The target is aldoketomutase.

Target sequence: MSSELIHTCYRIVEIDRSVAFYGALGFEEVHRMSLPDGATNVFMGLPGDGARLELTYNPGVESYDVGSGYGHIAVTTGDLDSALADLAEQGITPEKPPYTVSDGGSRICFVRDPDDYRIELIERG

Starting minibinder sequence: QTEADIRREWEERLRAKDEEYARRVYAAMAQGGEEIQRVREDARNAFYEADGDYLEQLRRWRAQQ

The predicted pose of the binder on its target:
């Protein structure tokens, strides 16, 4: 038996916009847990991969400080242009146009989700 | 038994857990924020346990087809 990374948790200000953002990247909502105090956990996963992304909503919080030490997570996509078009409909554009890190490498770009969490998109496919 | 049966059982388990932890959070509100956070942590762990059980059950079922 080996260890595996199970999930990452992000605190978010607004549920619908975050769900829409990760939906454009291929995540699906696996489950949502709404609690009596208004707090809500939304568990998101890529098809066949389990719920590896947790989005935590706390009522009354209008912003979070991501901090200087956070880097990013990376997600693959089979059609980077299509994913970016979906994000553009949400008002989100990449930090730079897609580029290749090295000759023969995959096209990549970085985007920021609605709460400023940085995501690397890597085209595969 | 079918893949849909496995999914339905999992969905019922999650619904029951949501109801259980909603009641426990409500009760914890009289205790204060630390107790609320402990119950919320338990609820998150219960979801991941159920999700893991579902994925394992689905993997075993598919391997038998």
């Amino acid at each position: 038996m080996s260890s595996e990374l199970i999930h990452t948790c992000y605190r978010i200000v607004e549920i619908d916009r975050s769900v829409a953002f990760y939906g454009a990247l291929g995540f699906e909502e696996v489950h949502r847990m709404s609690l009596p105090d208004g707090a809500t956990n939304v568990f998101m996963g890529l098809p066949g991969d389990g719920a590896r992304l947790e989005l935590t909503y706390n009522p009354g919080v209008e912003s979070y400080d991501v901090g200087s030490g956070y880097g990013h997570i990376a997600v693959t996509t089979g059609d980077l242009d299509s994913a970016l078009a979906d994000l553009a409909e949400q008002g989100i554009t990449p930090e730079k146009p897609p580029y290749t890190v090295s000759d023969g490498g995959s096209r990549i770009c970085f985007v920021r989700d609605p709460d400023d969490y940085r995501i690397e998109l890597i085209e595969r496919g | 038994q079918t893949e849909a049966d496995i999914r339905r059982e999992w969905e019922e388990r999650l619904r029951a857990k949501d109801e259980e932890y909603a009641r426990r959070v409500y009760a914890a509100m009289a205790q204060g924020g630390e107790e609320i956070q402990r119950v919320r942590e338990d609820a998150r762990n219960a979801f991941y346990e159920a999700d893991g059980d579902y994925l394992e059950q689905l993997r075993r079922w598919r391997a038998q087809q």

Every structure and outcome here is a computed prediction, and none has been tested experimentally.

## Candidate 1: Trp10

For binding to the target, phenylalanine in place of the binder's Trp10 is predicted to be beneficial. Both rings sit against target Val30 from helix 1, and with the substitution, binder Leu55 also meets target Gly50. The smaller ring may let the binder settle more comfortably. This becomes the running best.

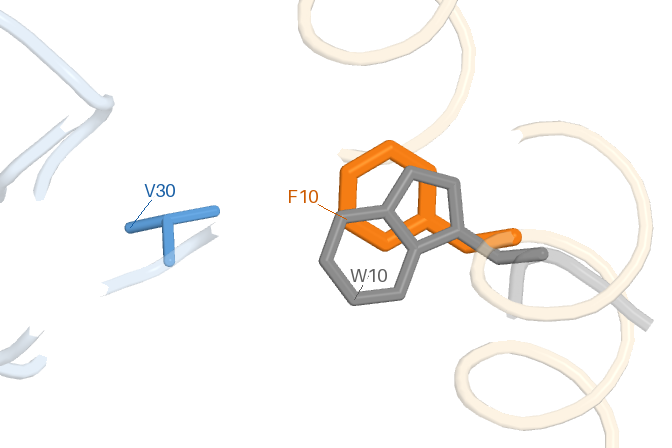
Phenylalanine (orange) in place of Trp10 (gray), with target Val30 in blue. Only one of the repeated predictions is pictured each time, with dashes for its possible hydrogen bonds; only those that persist from model to model count as bonds in the text.

## Candidate 2: Tyr26

With leucine in place of Tyr26, modelled binding moves neither up nor down to any real degree. Either side chain rests on target Pro36 from helix 1, so this contact does not seem to need an aromatic ring. The running best keeps Tyr26.

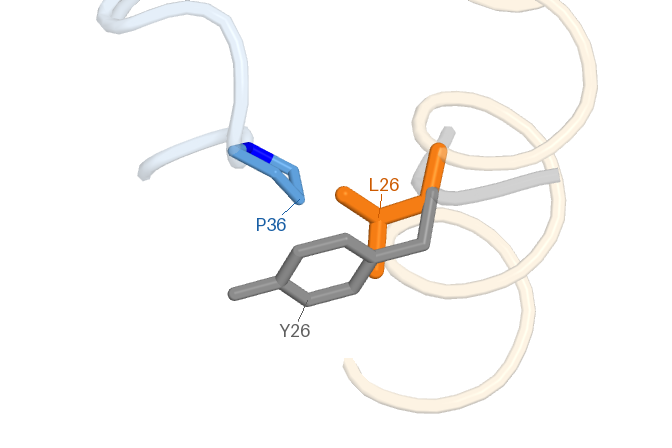
Leucine in place of Tyr26, beside target Pro36.

## Candidate 3: Tyr48

The variant with threonine in place of Tyr48 loses a great deal of predicted affinity. The tyrosine, on helix 2, lies against target His7 and Phe43 and hydrogen-bonds to target Glu54. Threonine also has a hydroxyl but is probably too short to reach these partners, and the variant cannot be placed reliably on the target. Tyr48 stays.

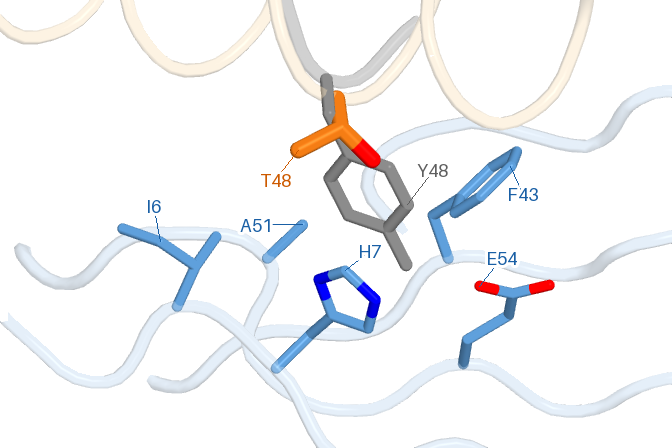
Threonine in place of Tyr48, overlaid on the earlier design's pose near target His7, Phe43 and Glu54.

## Candidate 4: Asp51

The bottom line on glutamate in place of Asp51 is that predicted binding is essentially unaffected. From helix 2, both acids hydrogen-bond to the backbone of target Ala51. The longer glutamate adds packing against target Gly50 and Ala51, but binder Leu55 loses touch with that glycine, so the changes may cancel. The running best is unchanged.

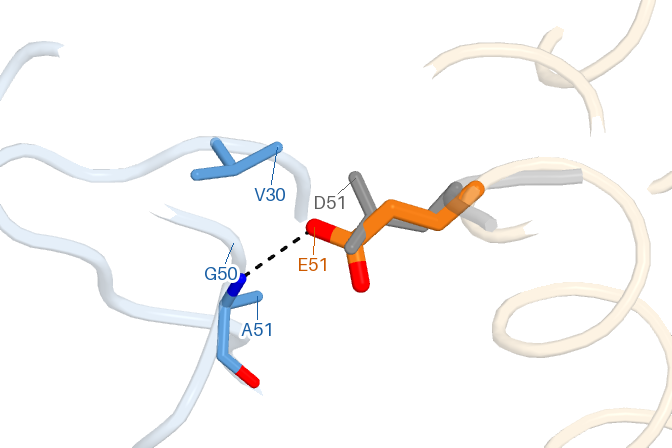
Glutamate in place of Asp51, with target Val30, Gly50 and Ala51.

## Candidate 5: Phe47 and Tyr48

Isoleucine in place of Phe47, together with tryptophan in place of Tyr48, is predicted to harm binding. Phe47 nestles among target Val30, His31, Phe43 and Ala51, while its helix 2 neighbour Tyr48 bonds to target Glu54. Isoleucine lacks the flat ring and tryptophan lacks the hydroxyl, so either could be responsible. The model finds no dependable arrangement for the complex, and the pair is dropped.

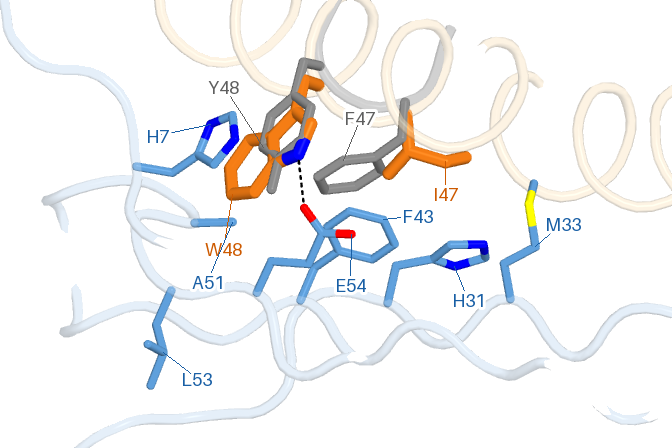
Isoleucine in place of Phe47 and tryptophan in place of Tyr48, near target His7, His31, Phe43 and Glu54.

## Candidate 6: Phe47

With leucine in place of Phe47, modelled binding falls far below the running best. How the variant would sit on the target is uncertain. Leucine keeps the position hydrophobic, which suggests that the patch around target Val30 and Phe43 also needs the shape of the ring. Phe47 stays.

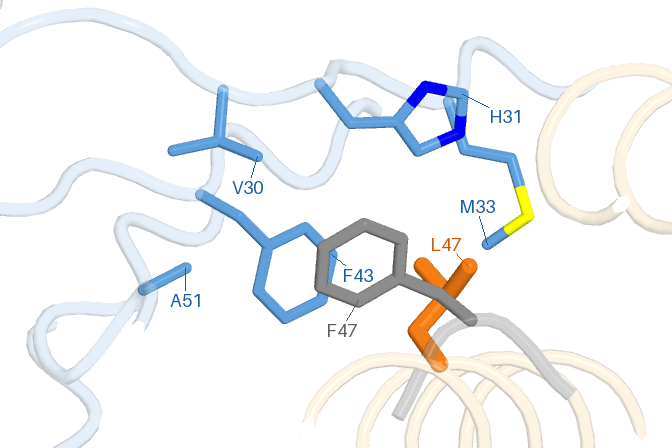
Leucine in place of Phe47, among target Val30, His31, Met33, Phe43 and Ala51.

## Candidate 7: Phe47

The binder with tyrosine in place of Phe47 loses much of its predicted affinity. The ring survives, yet the model cannot settle on a bound structure. Perhaps the added hydroxyl has no room, or no polar partner, in the largely nonpolar space by target Phe43 and Ala51. The substitution is set aside.

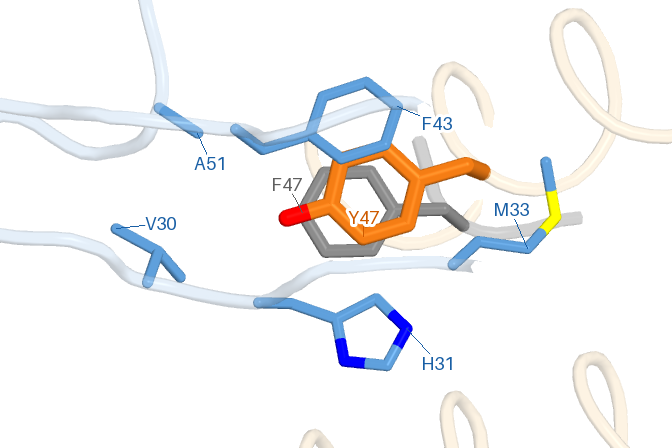
Tyrosine in place of Phe47, with target Val30, His31, Phe43 and Ala51.

## Candidate 8: Gln37

The verdict on proline in place of Gln37 is improved predicted binding. Neither residue makes a lasting contact with the target, so the contacts do not explain the gain. Proline restricts the backbone and might help shape the early part of helix 2, though that is speculation. Pro37 joins Phe10 in the running best.

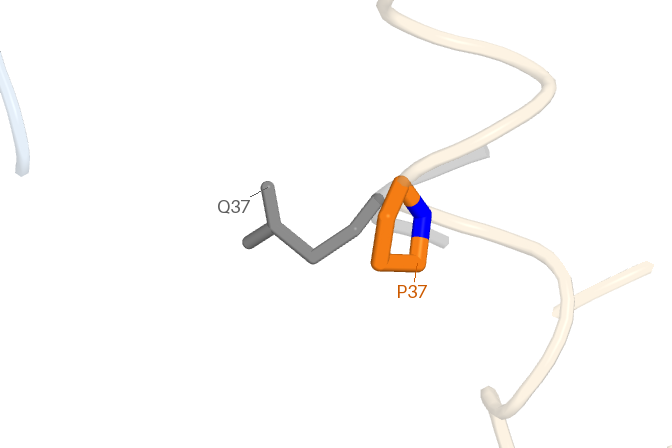
Proline in place of Gln37, with no target residue close enough to show.

## Candidate 9: Arg44

Tyrosine in place of Arg44 is predicted to be harmful to binding. The arginine, on helix 2, forms a salt bridge with target Glu54. Tyrosine instead hydrogen-bonds to target His7 and Glu54 and leans on Phe43 and Glu54. Among the shifts elsewhere, binder Tyr21 gains a bond to the backbone of target Ser34, while binder Asp18 loses its bond to target His31. The new contacts apparently cannot repay the lost charge pairing and hydrogen bond, and Arg44 stays.

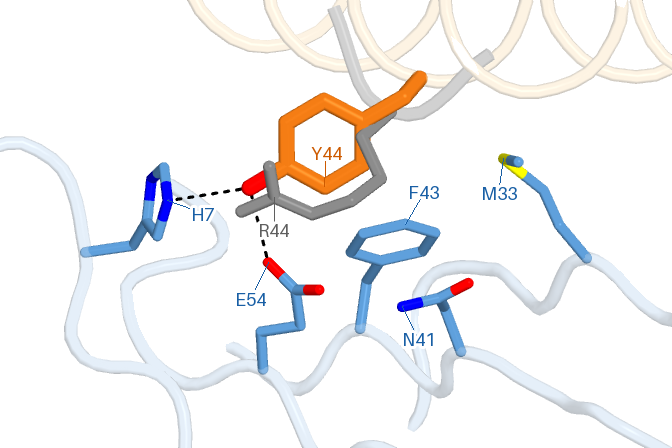
Tyrosine in place of Arg44, near target His7, Phe43 and Glu54.

## Candidate 10: Ala22 and Asp51

With serine in place of Ala22 and asparagine in place of Asp51, modelled binding moves downward. On helix 1, serine gives up the alanine's contact with target Pro36. Asparagine keeps the backbone bond to target Ala51 and adds packing there. Binder Arg40 gains bonds to target Asn58 and the Tyr57 backbone, while binder Arg44 shifts its packing from target Glu54 to Asn41. The lost nonpolar contact or the lost charge could matter, but their effects cannot be separated. Neither substitution is kept.

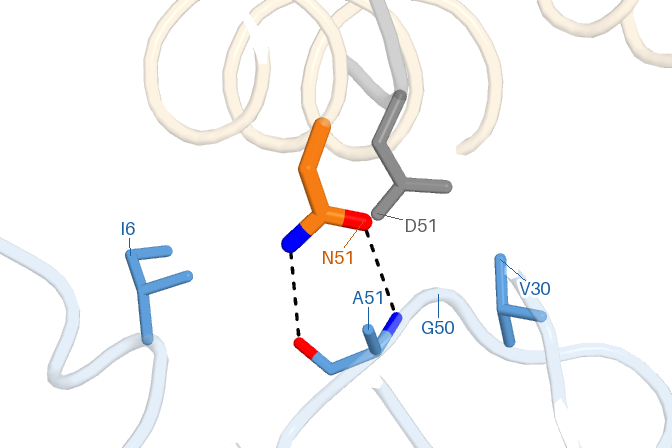
Asparagine in place of Asp51, beside target Gly50 and Ala51.

## Candidate 11: Val25

The variant with arginine in place of Val25 suffers a large loss of predicted affinity. The valine, on helix 1, fits against target Leu35 and Pro36. A long, charged side chain probably suits this nonpolar surface poorly, and no trustworthy bound structure emerges. Val25 stays.

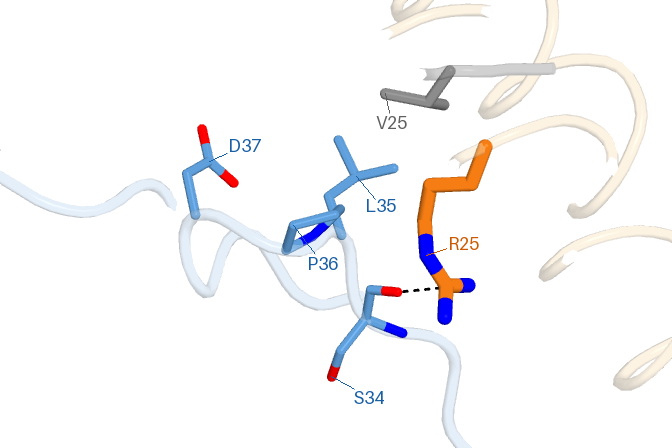
Arginine in place of Val25, near target Ser34, Leu35, Pro36 and Asp37.

## Candidate 12: Tyr48

The bottom line on lysine in place of Tyr48 is far poorer predicted binding. Lysine could in principle pair with target Glu54, but the model cannot position this binder with any certainty. As with threonine, losing the ring that covers target His7 and Phe43 is a likely cause. The running best keeps its tyrosine.

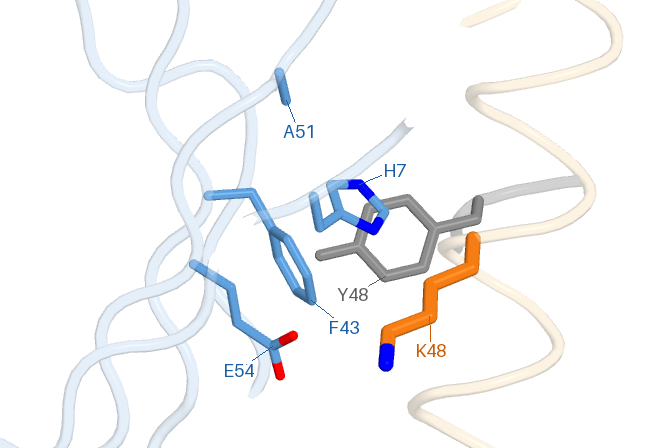
Lysine in place of Tyr48, with target His7, Phe43, Ala51 and Glu54.

## Candidate 13: Phe47

Serine in place of Phe47 is predicted to be very harmful to binding. Small and polar, serine would presumably leave target Val30 and Phe43 without their hydrophobic partner, although the variant's placement is too uncertain to show this. It is not carried forward.

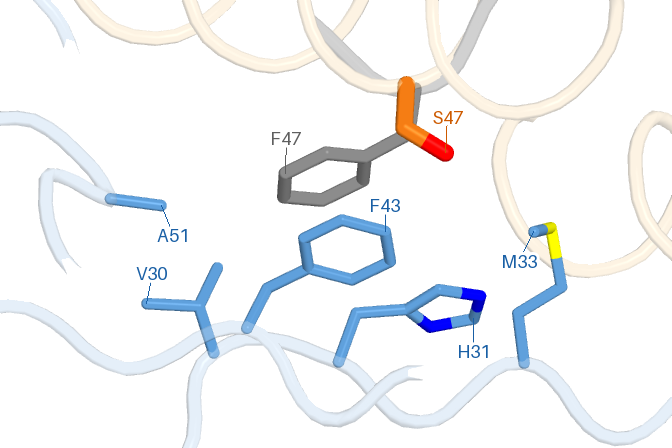
Serine in place of Phe47, overlaid on the earlier design's pose among target Val30, His31, Phe43 and Ala51.

## Candidate 14: Phe47 and Asp51

With methionine in place of Phe47 and isoleucine in place of Asp51, modelled binding drops steeply from the running best. Methionine swaps the rigid ring beside target Phe43 for a flexible chain, and isoleucine's side chain cannot hydrogen-bond to the backbone of target Ala51. With two substitutions and no reliable structure, the share of each is unknown. Both are discarded.

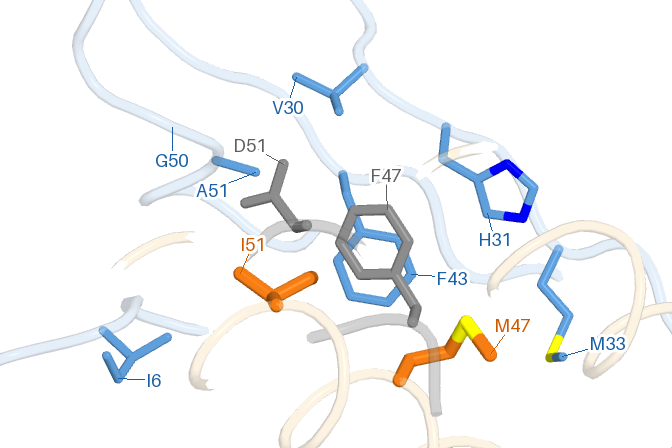
Methionine in place of Phe47 and isoleucine in place of Asp51, near target Val30, Phe43, Gly50 and Ala51.

## Candidate 15: Phe47

The binder with glycine in place of Phe47 loses predicted affinity by a wide margin. Glycine offers no side chain to the patch around target Val30 and Phe43, and it may also loosen helix 2. The way this variant would bind is unresolved, and Phe47 stays.

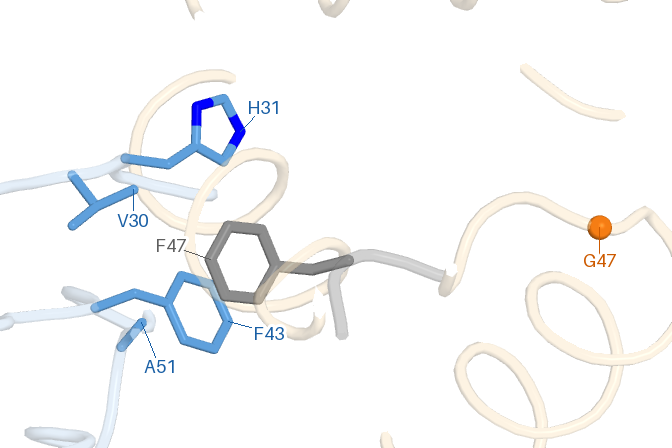
Glycine in place of Phe47, overlaid on the earlier design's pose with target Val30, His31, Phe43 and Ala51.

## Candidate 16: Ala43

The verdict on serine in place of the binder's Ala43 is poorer predicted binding. Both residues touch target Met33 from helix 2, and binder Arg44 even picks up a contact with target Asn41. The likely cost is holding a water-loving hydroxyl against a greasy methionine. The running best keeps alanine.

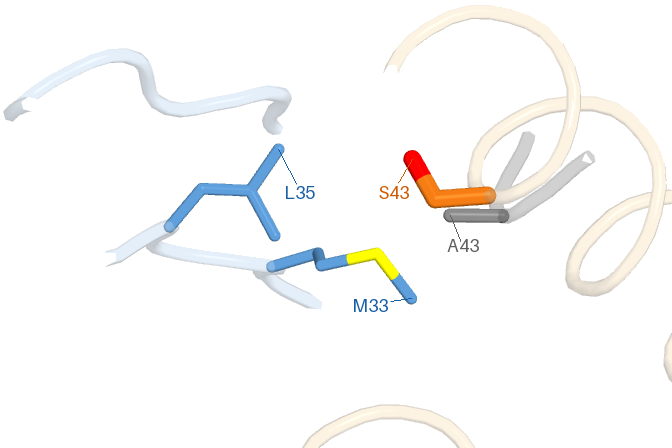
Serine in place of Ala43, beside target Met33 and Leu35.

## Candidate 17: Lys17 and Leu55

Isoleucine in place of Lys17, together with histidine in place of Leu55, is predicted to benefit binding. On helix 1, the lysine has no persistent target contact, and isoleucine only grazes target Met33. On helix 2, the leucine simply rests on target Asp49, whereas histidine hydrogen-bonds to that residue's backbone and lies against both it and Gly50.

Elsewhere, binder Tyr21 gains a bond to the backbone of target Ser34, and binder Phe47 reaches target Met33. A polar ring plausibly suits the exposed backbone of a target loop, but neither substitution is tried alone, so the credit goes to the pair. Both enter the running best.

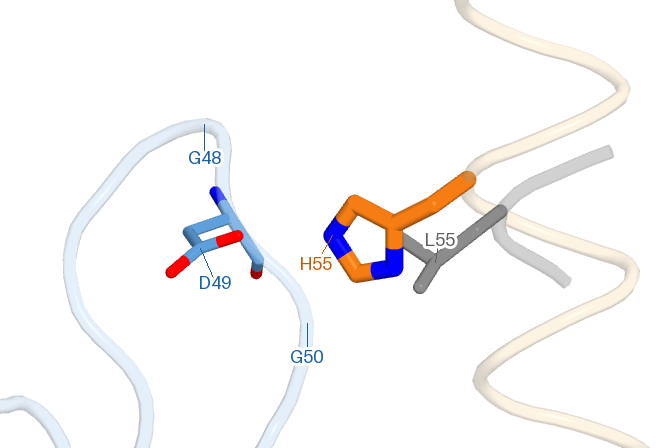
Histidine in place of Leu55, with target Gly48, Asp49 and Gly50.

## Candidate 18: Asp18

With histidine in place of Asp18, modelled binding moves down from the running best. The aspartate, on helix 1, hydrogen-bonds to target His31, while histidine instead leans on target Ser34. Binder Tyr21 loses its hold on target Met33 and Ser34, backbone bond included. Binder Ala22 and Tyr26 gain contact with target Pro36, and binder Val25 with target Asp37, but these seem a poor trade for the hydrogen bonds. Asp18 stays.

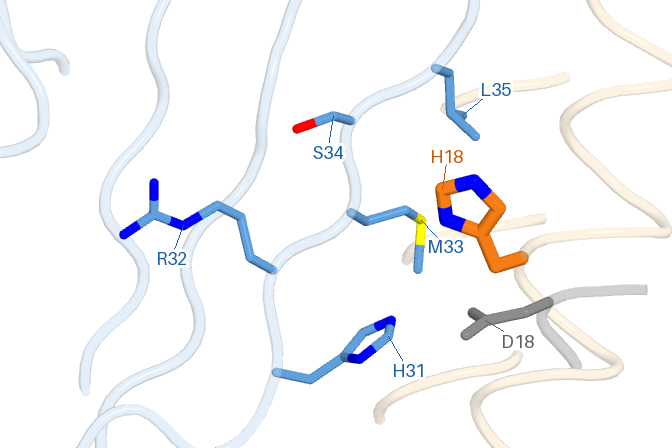
Histidine in place of Asp18, near target His31, Met33 and Ser34.

## What this target wants

The best design overall is candidate 17, which is predicted to bind far better than the starting minibinder. It carries phenylalanine in place of Trp10, isoleucine in place of Lys17, proline in place of Gln37 and histidine in place of Leu55.

Final sequence: QTEADIRREFEERLRAIDEEYARRVYAAMAQGGEEIPRVREDARNAFYEADGDYHEQLRRWRAQQ

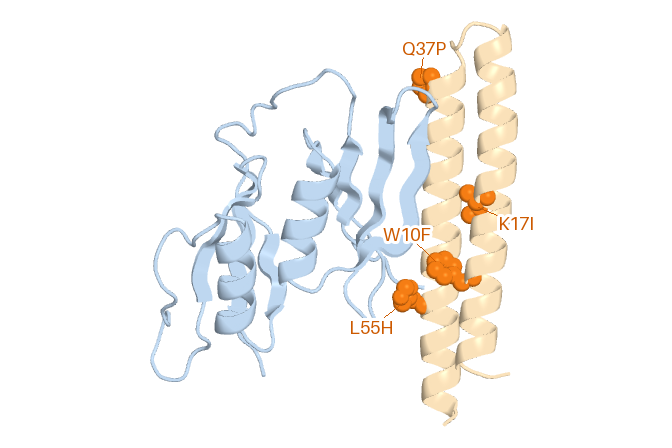
The final complex, with the target in pale blue, the binder in pale orange and the side chains that differ from the start as orange spheres.

The predictions favor an interface built around two aromatic residues on binder helix 2. Phe47 covers target Val30, His31, Met33, Phe43 and Ala51, and every candidate that replaces it fares worse, even with tyrosine. Tyr48 supplies a ring for target His7 and Phe43 and a hydrogen bond to target Glu54, which also pairs with the positive charge of binder Arg44.

Around this core, the model favors nonpolar side chains facing nonpolar ones: Phe10 on target Val30, Val25 on target Leu35 and Pro36, and the small Ala43 on target Met33. It also favors hydrogen-bond partners, with Asp18 meeting target His31, and Tyr21, Asp51 and His55 meeting the target backbone at Ser34, Ala51 and Asp49, respectively. The support for His55 comes only alongside Ile17, and Pro37 helps without a steady target contact. There is some freedom at binder position 26, which accepts leucine, and at 51, which accepts glutamate.

The predictions argue against removing either core ring, putting charge or polarity at binder positions 25 and 43, and trading the polar pairings of Arg44 or Asp18 for new contacts nearby.